User: The target is the chemotaxis protein CheX from a Deltaproteobacteria bacterium.

Target sequence: MEPMKALRDAISEVLETMCFMCPVPLKEPPMHPDPGEHWTVVELGFGGQQAGSLRIYFPWALAVEMANGLRGETDLIPEPEETQDVLKEVTNMVAGSLLHKLDPEARLSLHLPEVLGEIQDFNPQGALAVELEGHILLARLLWNQGGGQ

Starting minibinder: MSWYEQFWRDILRLQAEAFVNKFEKYGVDIADEYRRLLEEEDFEGVLRLLERVKDNPNLRKYIRANFRVLDGILEERRKQ

The predicted pose of the binder on its target:
Amino acid sequence: MEPMKALRDAISEVLETMCFMCPVPLKEPPMHPDPGEHWTVVELGFGGQQAGSLRIYFPWALAVEMANGLRGETDLIPEPEETQDVLKEVTNMVAGSLLHKLDPEARLSLHLPEVLGEIQDFNPQGALAVELEGHILLARLLWNQGGGQ
Amino acid sequence: MSWYEQFWRDILRLQAEAFVNKFEKYGVDIADEYRRLLEEEDFEGVLRLLERVKDNPNLRKYIRANFRVLDGILEERRKQ
Repeated sequence: MEPMKALRDAISEVLETMCFMCPVPLKEPPMHPDPGEHWTVVELGFGGQQAGSLRIYFPWALAVEMANGLRGETDLIPEPEETQDVLKEVTNMVAGSLLHKLDPEARLSLHLPEVLGEIQDFNPQGALAVELEGHILLARLLWNQGGGQ
Repeated sequence: MSWYEQFWRDILRLQAEAFVNKFEKYGVDIADEYRRLLEEEDFEGVLRLLERVKDNPNLRKYIRANFRVLDGILEERRKQ
């Protein structure tokens, strides 16, 4: 399966089921998403010999909505650490769905997701972009499957 | 149990908390039965229960997500 298609399908699968959201893929990421937006970046590596990694860029406002949705709440502001834990879990589930599609023999293992930090200015080139709940979610997949080797 | 069945089961556990809160919010009196059927792993029973309320517009997206996960679990079981 083509890696970017698998990533799109994995994101859609997890966001529709775990988060009750309906992502719509975009043709290109916006060059400058909302300049006031703070993005939390979560990264998860794939085990084995440098098999790859997944990075997901969550706008904080979307992250809060995801955390509330998992609790069935709409009126609370979760603690930042609780919201970050939700983002790690979403990233873990996306990676699991992704590897189910790209590594059906289960030769790779998932590392633990890590919050890399918050950023406000980054180059979105090459990222998969989806729109959901009035926000933009970005994801980058480094898939080092050995290419033509 | 396959790893992908466990993947779907993990999502189902997260959905259940949110979904029960929505049942209570919208006054749909099935939360206790939903919890019981899940604890018994009676997934066909959960599907039948959700069919009774599937047309409630306040629950539509949650029911759709639940159906998708339950279908995933049952499909993985058929592969075994």

Every structure and change in binding here is predicted, not measured.

In the first trial, do the binder substitutions F7R, I11P, L14V and Q15K strengthen binding?

Advisor: No, predicted binding weakens sharply, and the starting design stays as the template, the best so far. In its first helix, F7, I11 and L14 cover a largely nonpolar target patch around V14, M18 and M93, while Q15 hydrogen-bonds to the target's T17 backbone. The variant cannot be placed reliably. Proline may disrupt the helix, but no substitution is isolated.

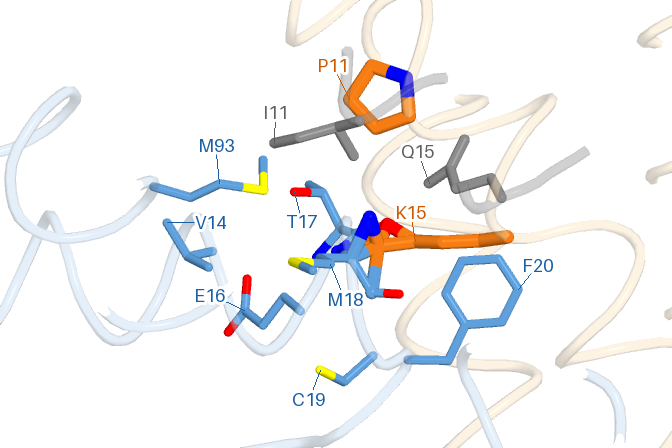
Q15K and I11P near target T17, M18, F20 and M93, with old side chains gray, new ones orange and target residues blue. Dashes in these pictures mark polar contacts in a single prediction; the description keeps to bonds found in a majority of the models.

User: Does F7H alone do anything to binding?

Advisor: Yes, it is predicted to weaken it. Histidine keeps the target's M93 and S97 but loses V14, and a new contact from binder D10 to M93 does not compensate. A smaller, more polar ring probably suits this patch less well.

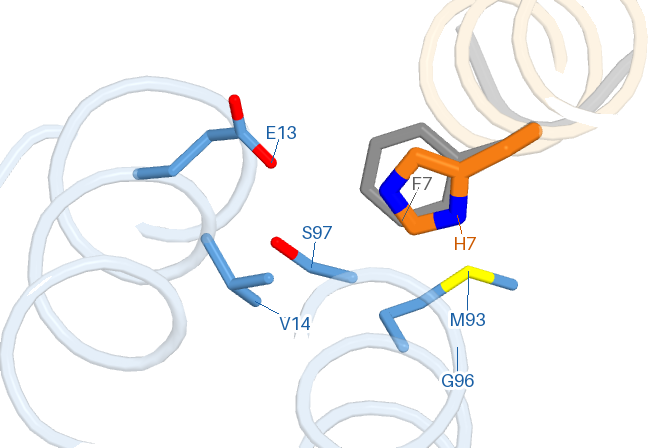
F7H beside target V14, M93 and S97.

User: Would the binder do better or worse after E17D?

Advisor: Neither, predicted binding is similar, so E17 stays. It only grazes the target's L70, and the shorter aspartate makes no lasting contact, so there seems little to lose.

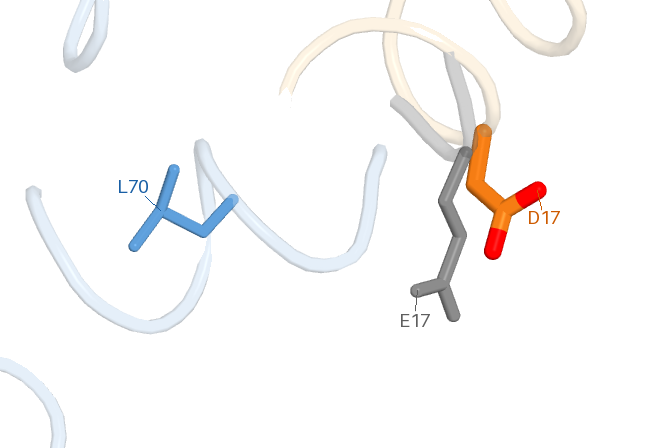
E17D near target L70.

User: Does F19M give stronger binding than the template?

Advisor: Yes, stronger binding is predicted, and M19 joins the template. The phenylalanine has no stable contact with the target, whereas methionine brushes its loop residue F20. Flexibility may help it reach, though so light a touch hardly explains the gain.

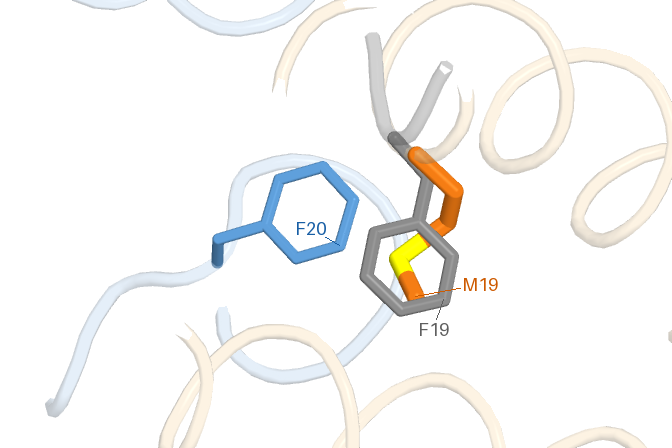
F19M near target F20.

User: Does A65H affect binding?

Advisor: Yes, it weakens it in the prediction. A65, in the binder's fourth helix, sits against the target's T17 and F20. Histidine keeps F20, touches E16 and hydrogen-bonds to its backbone, but gives up T17, while binder R68 loses target E13. Despite added contacts from the first helix, the ring may be too bulky here.

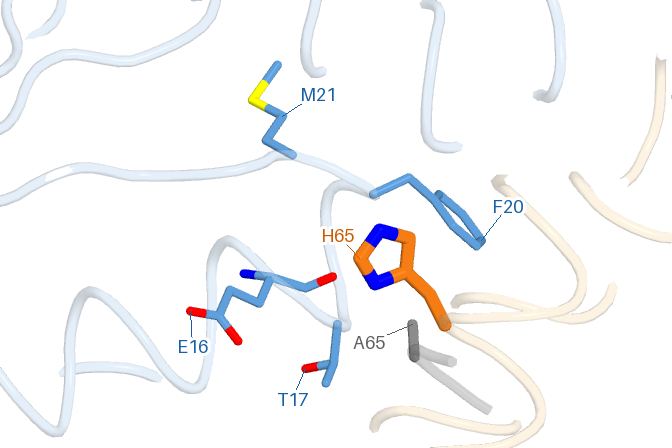
A65H among target E16, T17 and F20.

User: Is binding better or worse after W8T?

Advisor: Far worse, by prediction. The tryptophan lies against the target's E13, and threonine has no lasting hold on the target. Losing the broad ring probably leaves a gap, and threonine also favors helices less.

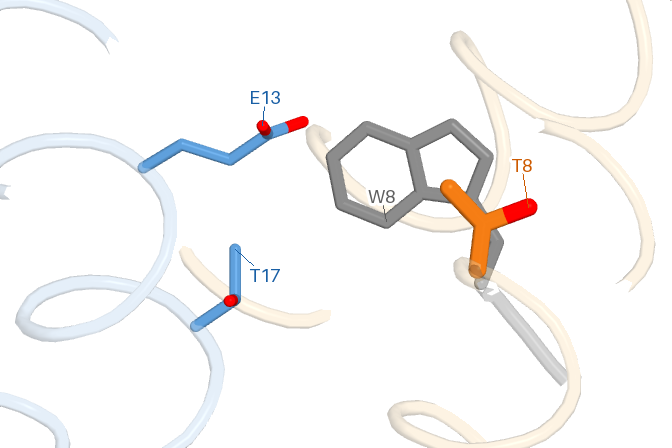
W8T near target E13 and T17.

User: Do Y4Q, F7T, W8L and A18W together improve on the template?

Advisor: No, computed binding falls steeply, with no dependable pose. In the template, Y4 hydrogen-bonds to target E13 and leans on H100, F7 and W8 add further aromatic packing, and A18 meets target F20. Stripping those rings or crowding position 18 could each contribute.

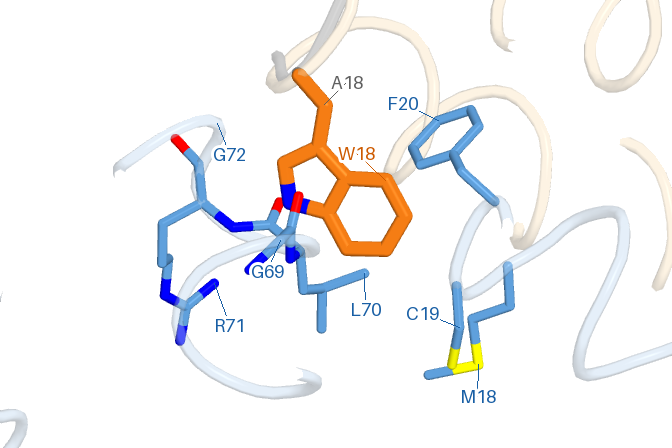
A18W laid onto the earlier pose, near target M18, F20 and L70.

User: Do Y4H, Q15F, Y62W and R68S change binding?

Advisor: Yes, they are predicted to weaken it greatly, and the pose becomes uncertain. The original side chains supply Y4's hydrogen bond to target E13, Q15's to the T17 backbone, Y62's packing on F20 and R68's salt bridge to E16. Their separate roles in the loss cannot be untangled.

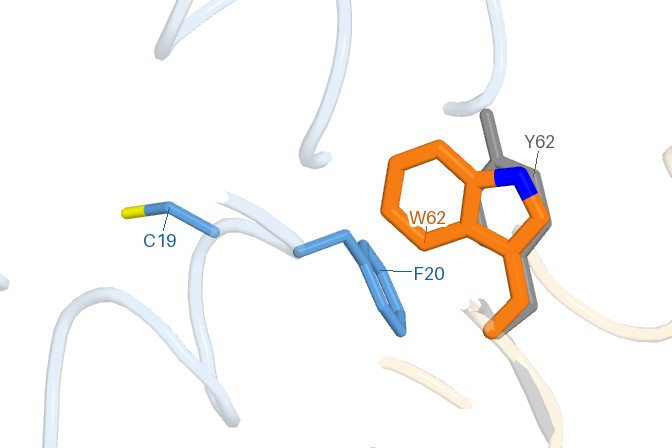
Y62W laid onto the earlier pose, near target C19 and F20.

User: Would F7A, L14K, K61I and A65G leave binding better or worse?

Advisor: Much worse is the prediction, again without a trustworthy pose. F7A removes the ring by target M93, L14K puts a charge where leucine meets M18, and A65G removes the methyl against T17 and F20. K61 only skims F20. Lost nonpolar packing is a plausible shared cause.

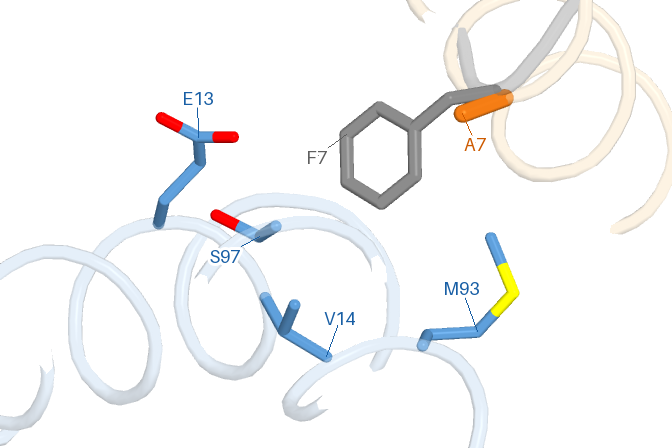
F7A laid onto the earlier pose, near target V14, M93 and S97.

User: Does K61T bring stronger binding?

Advisor: No, predicted binding matches the template, which keeps K61. Threonine rests on the target's F20 more fully than lysine does, but that extra contact apparently adds little.

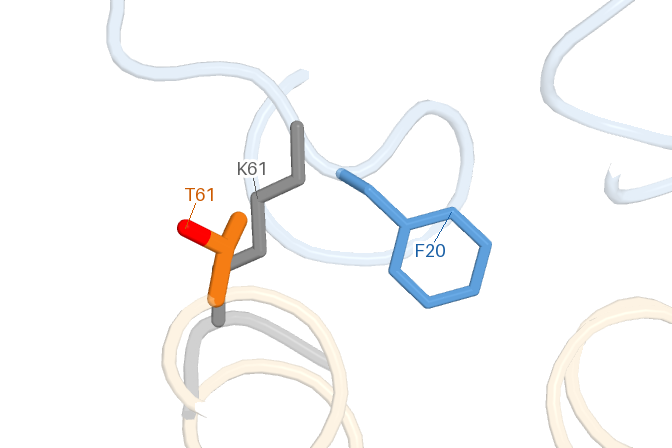
K61T beside target F20.

User: Does Y62I make any difference?

Advisor: Yes, modelled binding weakens. Both residues touch the target's F20, and binder A18 and N21 even gain packing on target L70 and R71. The contacts alone do not explain the loss, though a flat ring may partner F20 better than a branched chain.

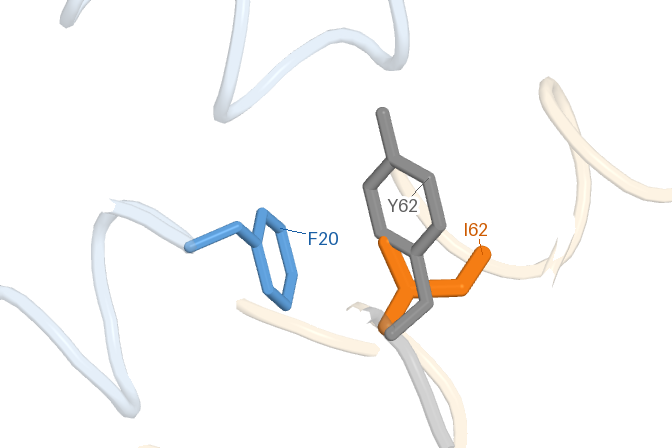
Y62I beside target F20.

User: Is F7L better or worse for binding?

Advisor: Worse, according to the prediction. Leucine keeps the target's M93 and picks up G96, but loses V14 and S97. Being nonpolar seems insufficient without phenylalanine's size and shape.

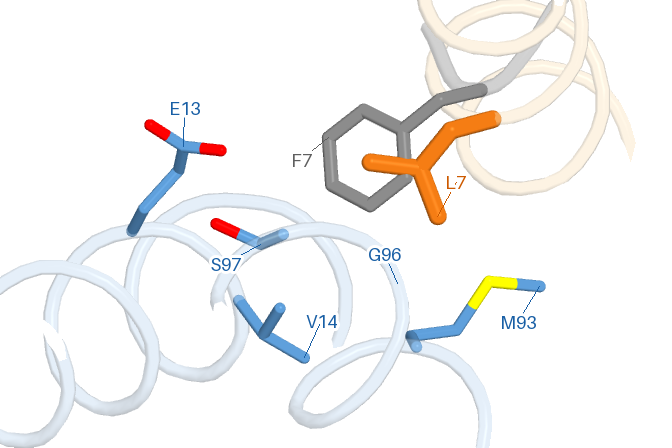
F7L among target V14, M93, G96 and S97.

User: Does D10R outdo the template?

Advisor: Yes, predicted binding strengthens, and R10 is carried forward. Aspartate only grazes the target's M93, whereas arginine lies against it and forms a salt bridge with E89. A long, positive side chain plausibly suits this nonpolar surface with its acidic neighbor. Binder W3 also gains target S97, and Y4 gains packing on E13 and a hydrogen bond to K101, while R68 loses E13.

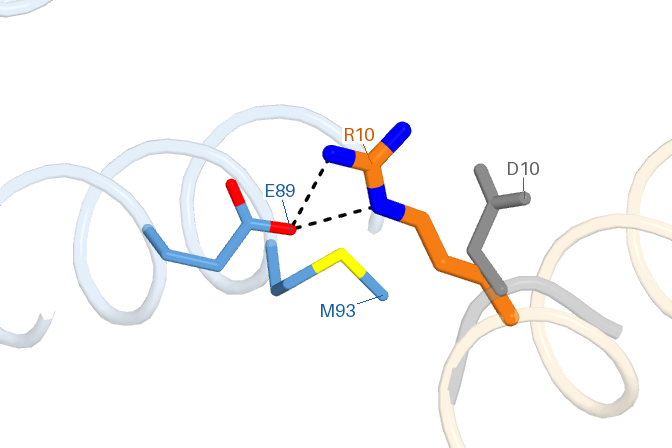
D10R beside target E89 and M93.

User: Does F7A by itself alter binding?

Advisor: Yes, a large drop is predicted. F7 now spans the target's E13, V14, M93 and S97, while alanine scarcely reaches M93. Binder Y4 also loses its packing on E13 and its bond to K101, suggesting that the ring helps seat this end of the helix.

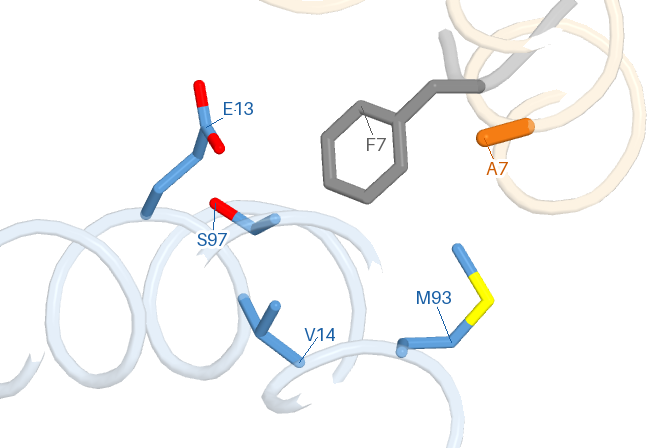
F7A near target E13, V14, M93 and S97.

User: Would binding be better or worse with L14F, A16R, Y26Q and F67R?

Advisor: Better, as predicted, and all four enter the template. F14 keeps leucine's contact with target M18 and adds L70 and E89. Positions 16, 26 and 67 make no lasting target contact before or after. Binder K25 gains a salt bridge to target E73, while K22 leaves G72. This trial cannot credit any one substitution.

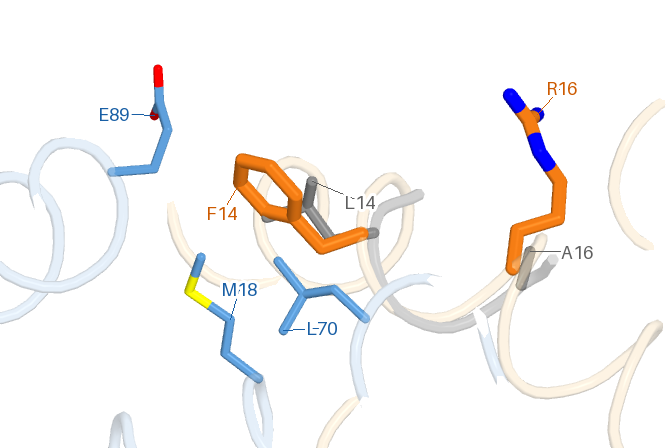
L14F and A16R, with target M18, L70 and E89.

User: Does F7Q strengthen binding?

Advisor: No, it is expected to weaken greatly. Glutamine hydrogen-bonds to the target's M93 backbone and touches M93 and G96, but abandons E13, V14 and S97. Binder W3 and Y4 lose contacts too. The polar bond seems a poor trade for the ring's coverage.

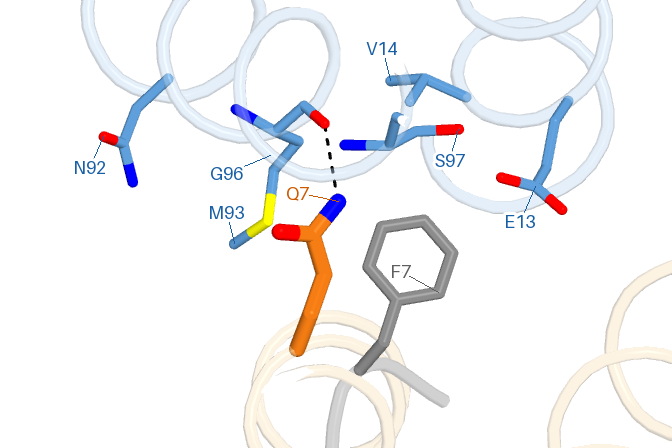
F7Q among target V14, M93, G96 and S97.

User: Do F7H, A18M, K25Q and K61A affect binding?

Advisor: Yes, they weaken it severely in the prediction. H7 loses target E13 and V14, and M18 on the binder trades target L70 for G69. Q25 drops lysine's salt bridge to target E73 and hydrogen bond to the G72 backbone, and A61 loses light touches on F20 and E133. F7H is unfavorable alone on an earlier template, but the others may add to the loss.

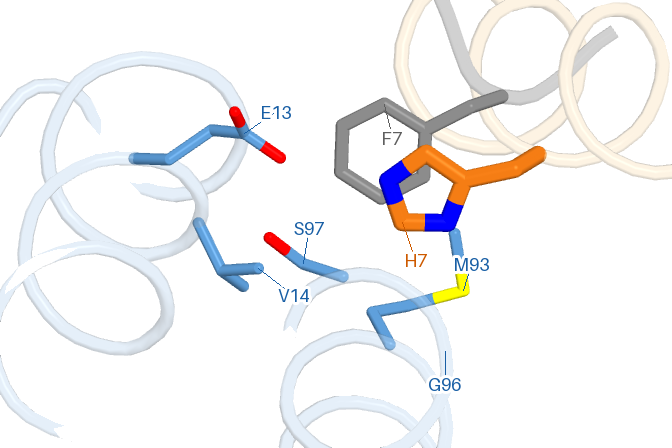
F7H near target E13, V14, M93 and S97.

User: Is reverting with F14L better or worse?

Advisor: Neither, predicted binding is about the same, and F14 stays. Leucine touches the target's M18 and E89 but not L70. The ring therefore seems unnecessary for the earlier gain from four substitutions, whose source remains unresolved.

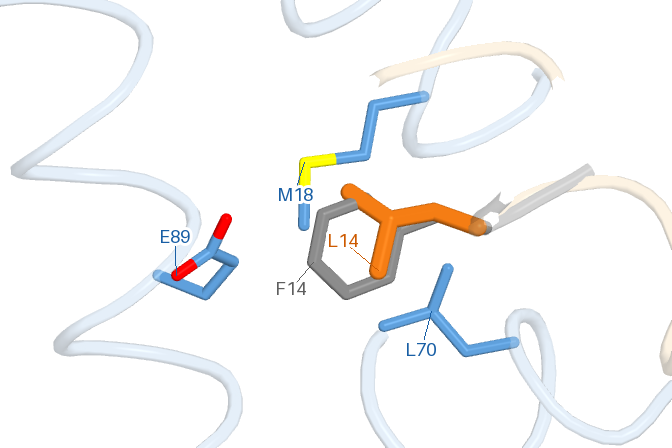
F14L beside target M18, L70 and E89.

User: Does R68E bind more strongly than the template?

Advisor: No, predicted binding matches it, so R68 remains. Glutamate keeps the packing on target T17 but replaces the salt bridge to E16 with neighboring negative charges. The contacts do not explain this tolerance, although water might screen the pair.

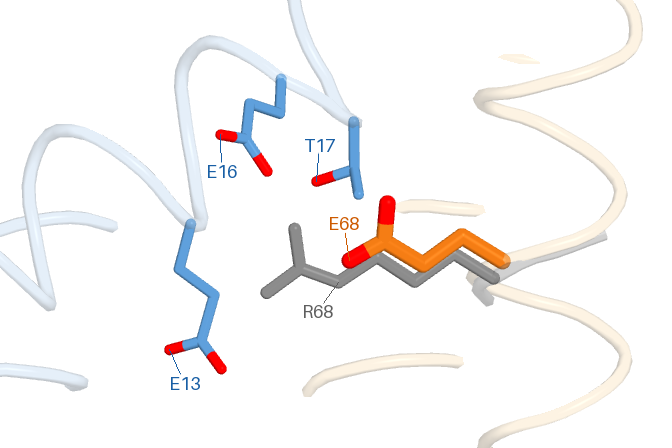
R68E near target E13, E16 and T17.

User: Which design comes out best, and what does this target want?

Advisor: The best carries D10R, L14F, A16R, F19M, Y26Q and F67R. It has a confidently modelled interface and far better predicted binding than the start.

Final sequence: MSWYEQFWRRILRFQREAMVNKFEKQGVDIADEYRRLLEEEDFEGVLRLLERVKDNPNLRKYIRANRRVLDGILEERRKQ

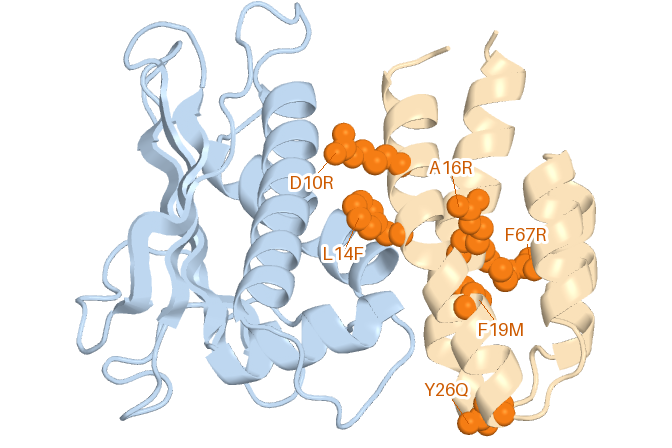
The final complex, with the target pale blue, the binder pale orange and changed side chains as orange spheres.

The predictions favor an interface led by the binder's first helix, with phenylalanine at 7 over target V14, M93 and S97, and tryptophan at 8 against E13 and T17. Arginine suits position 10, beside target E89, and either leucine or phenylalanine serves at 14, on target M18. Around the target's F20, they favor methionine at binder position 19, tyrosine at 62 and a small alanine at 65.

Binder W3, Y4, I11, Q15 and K25 also contact the target, but none is tested alone. Positions 17, 61 and 68 tolerate the single substitutions tried. The predictions argue against smaller or more polar residues at 7, threonine at 8, isoleucine at 62 and histidine at 65, and against trading close packing for a new hydrogen bond.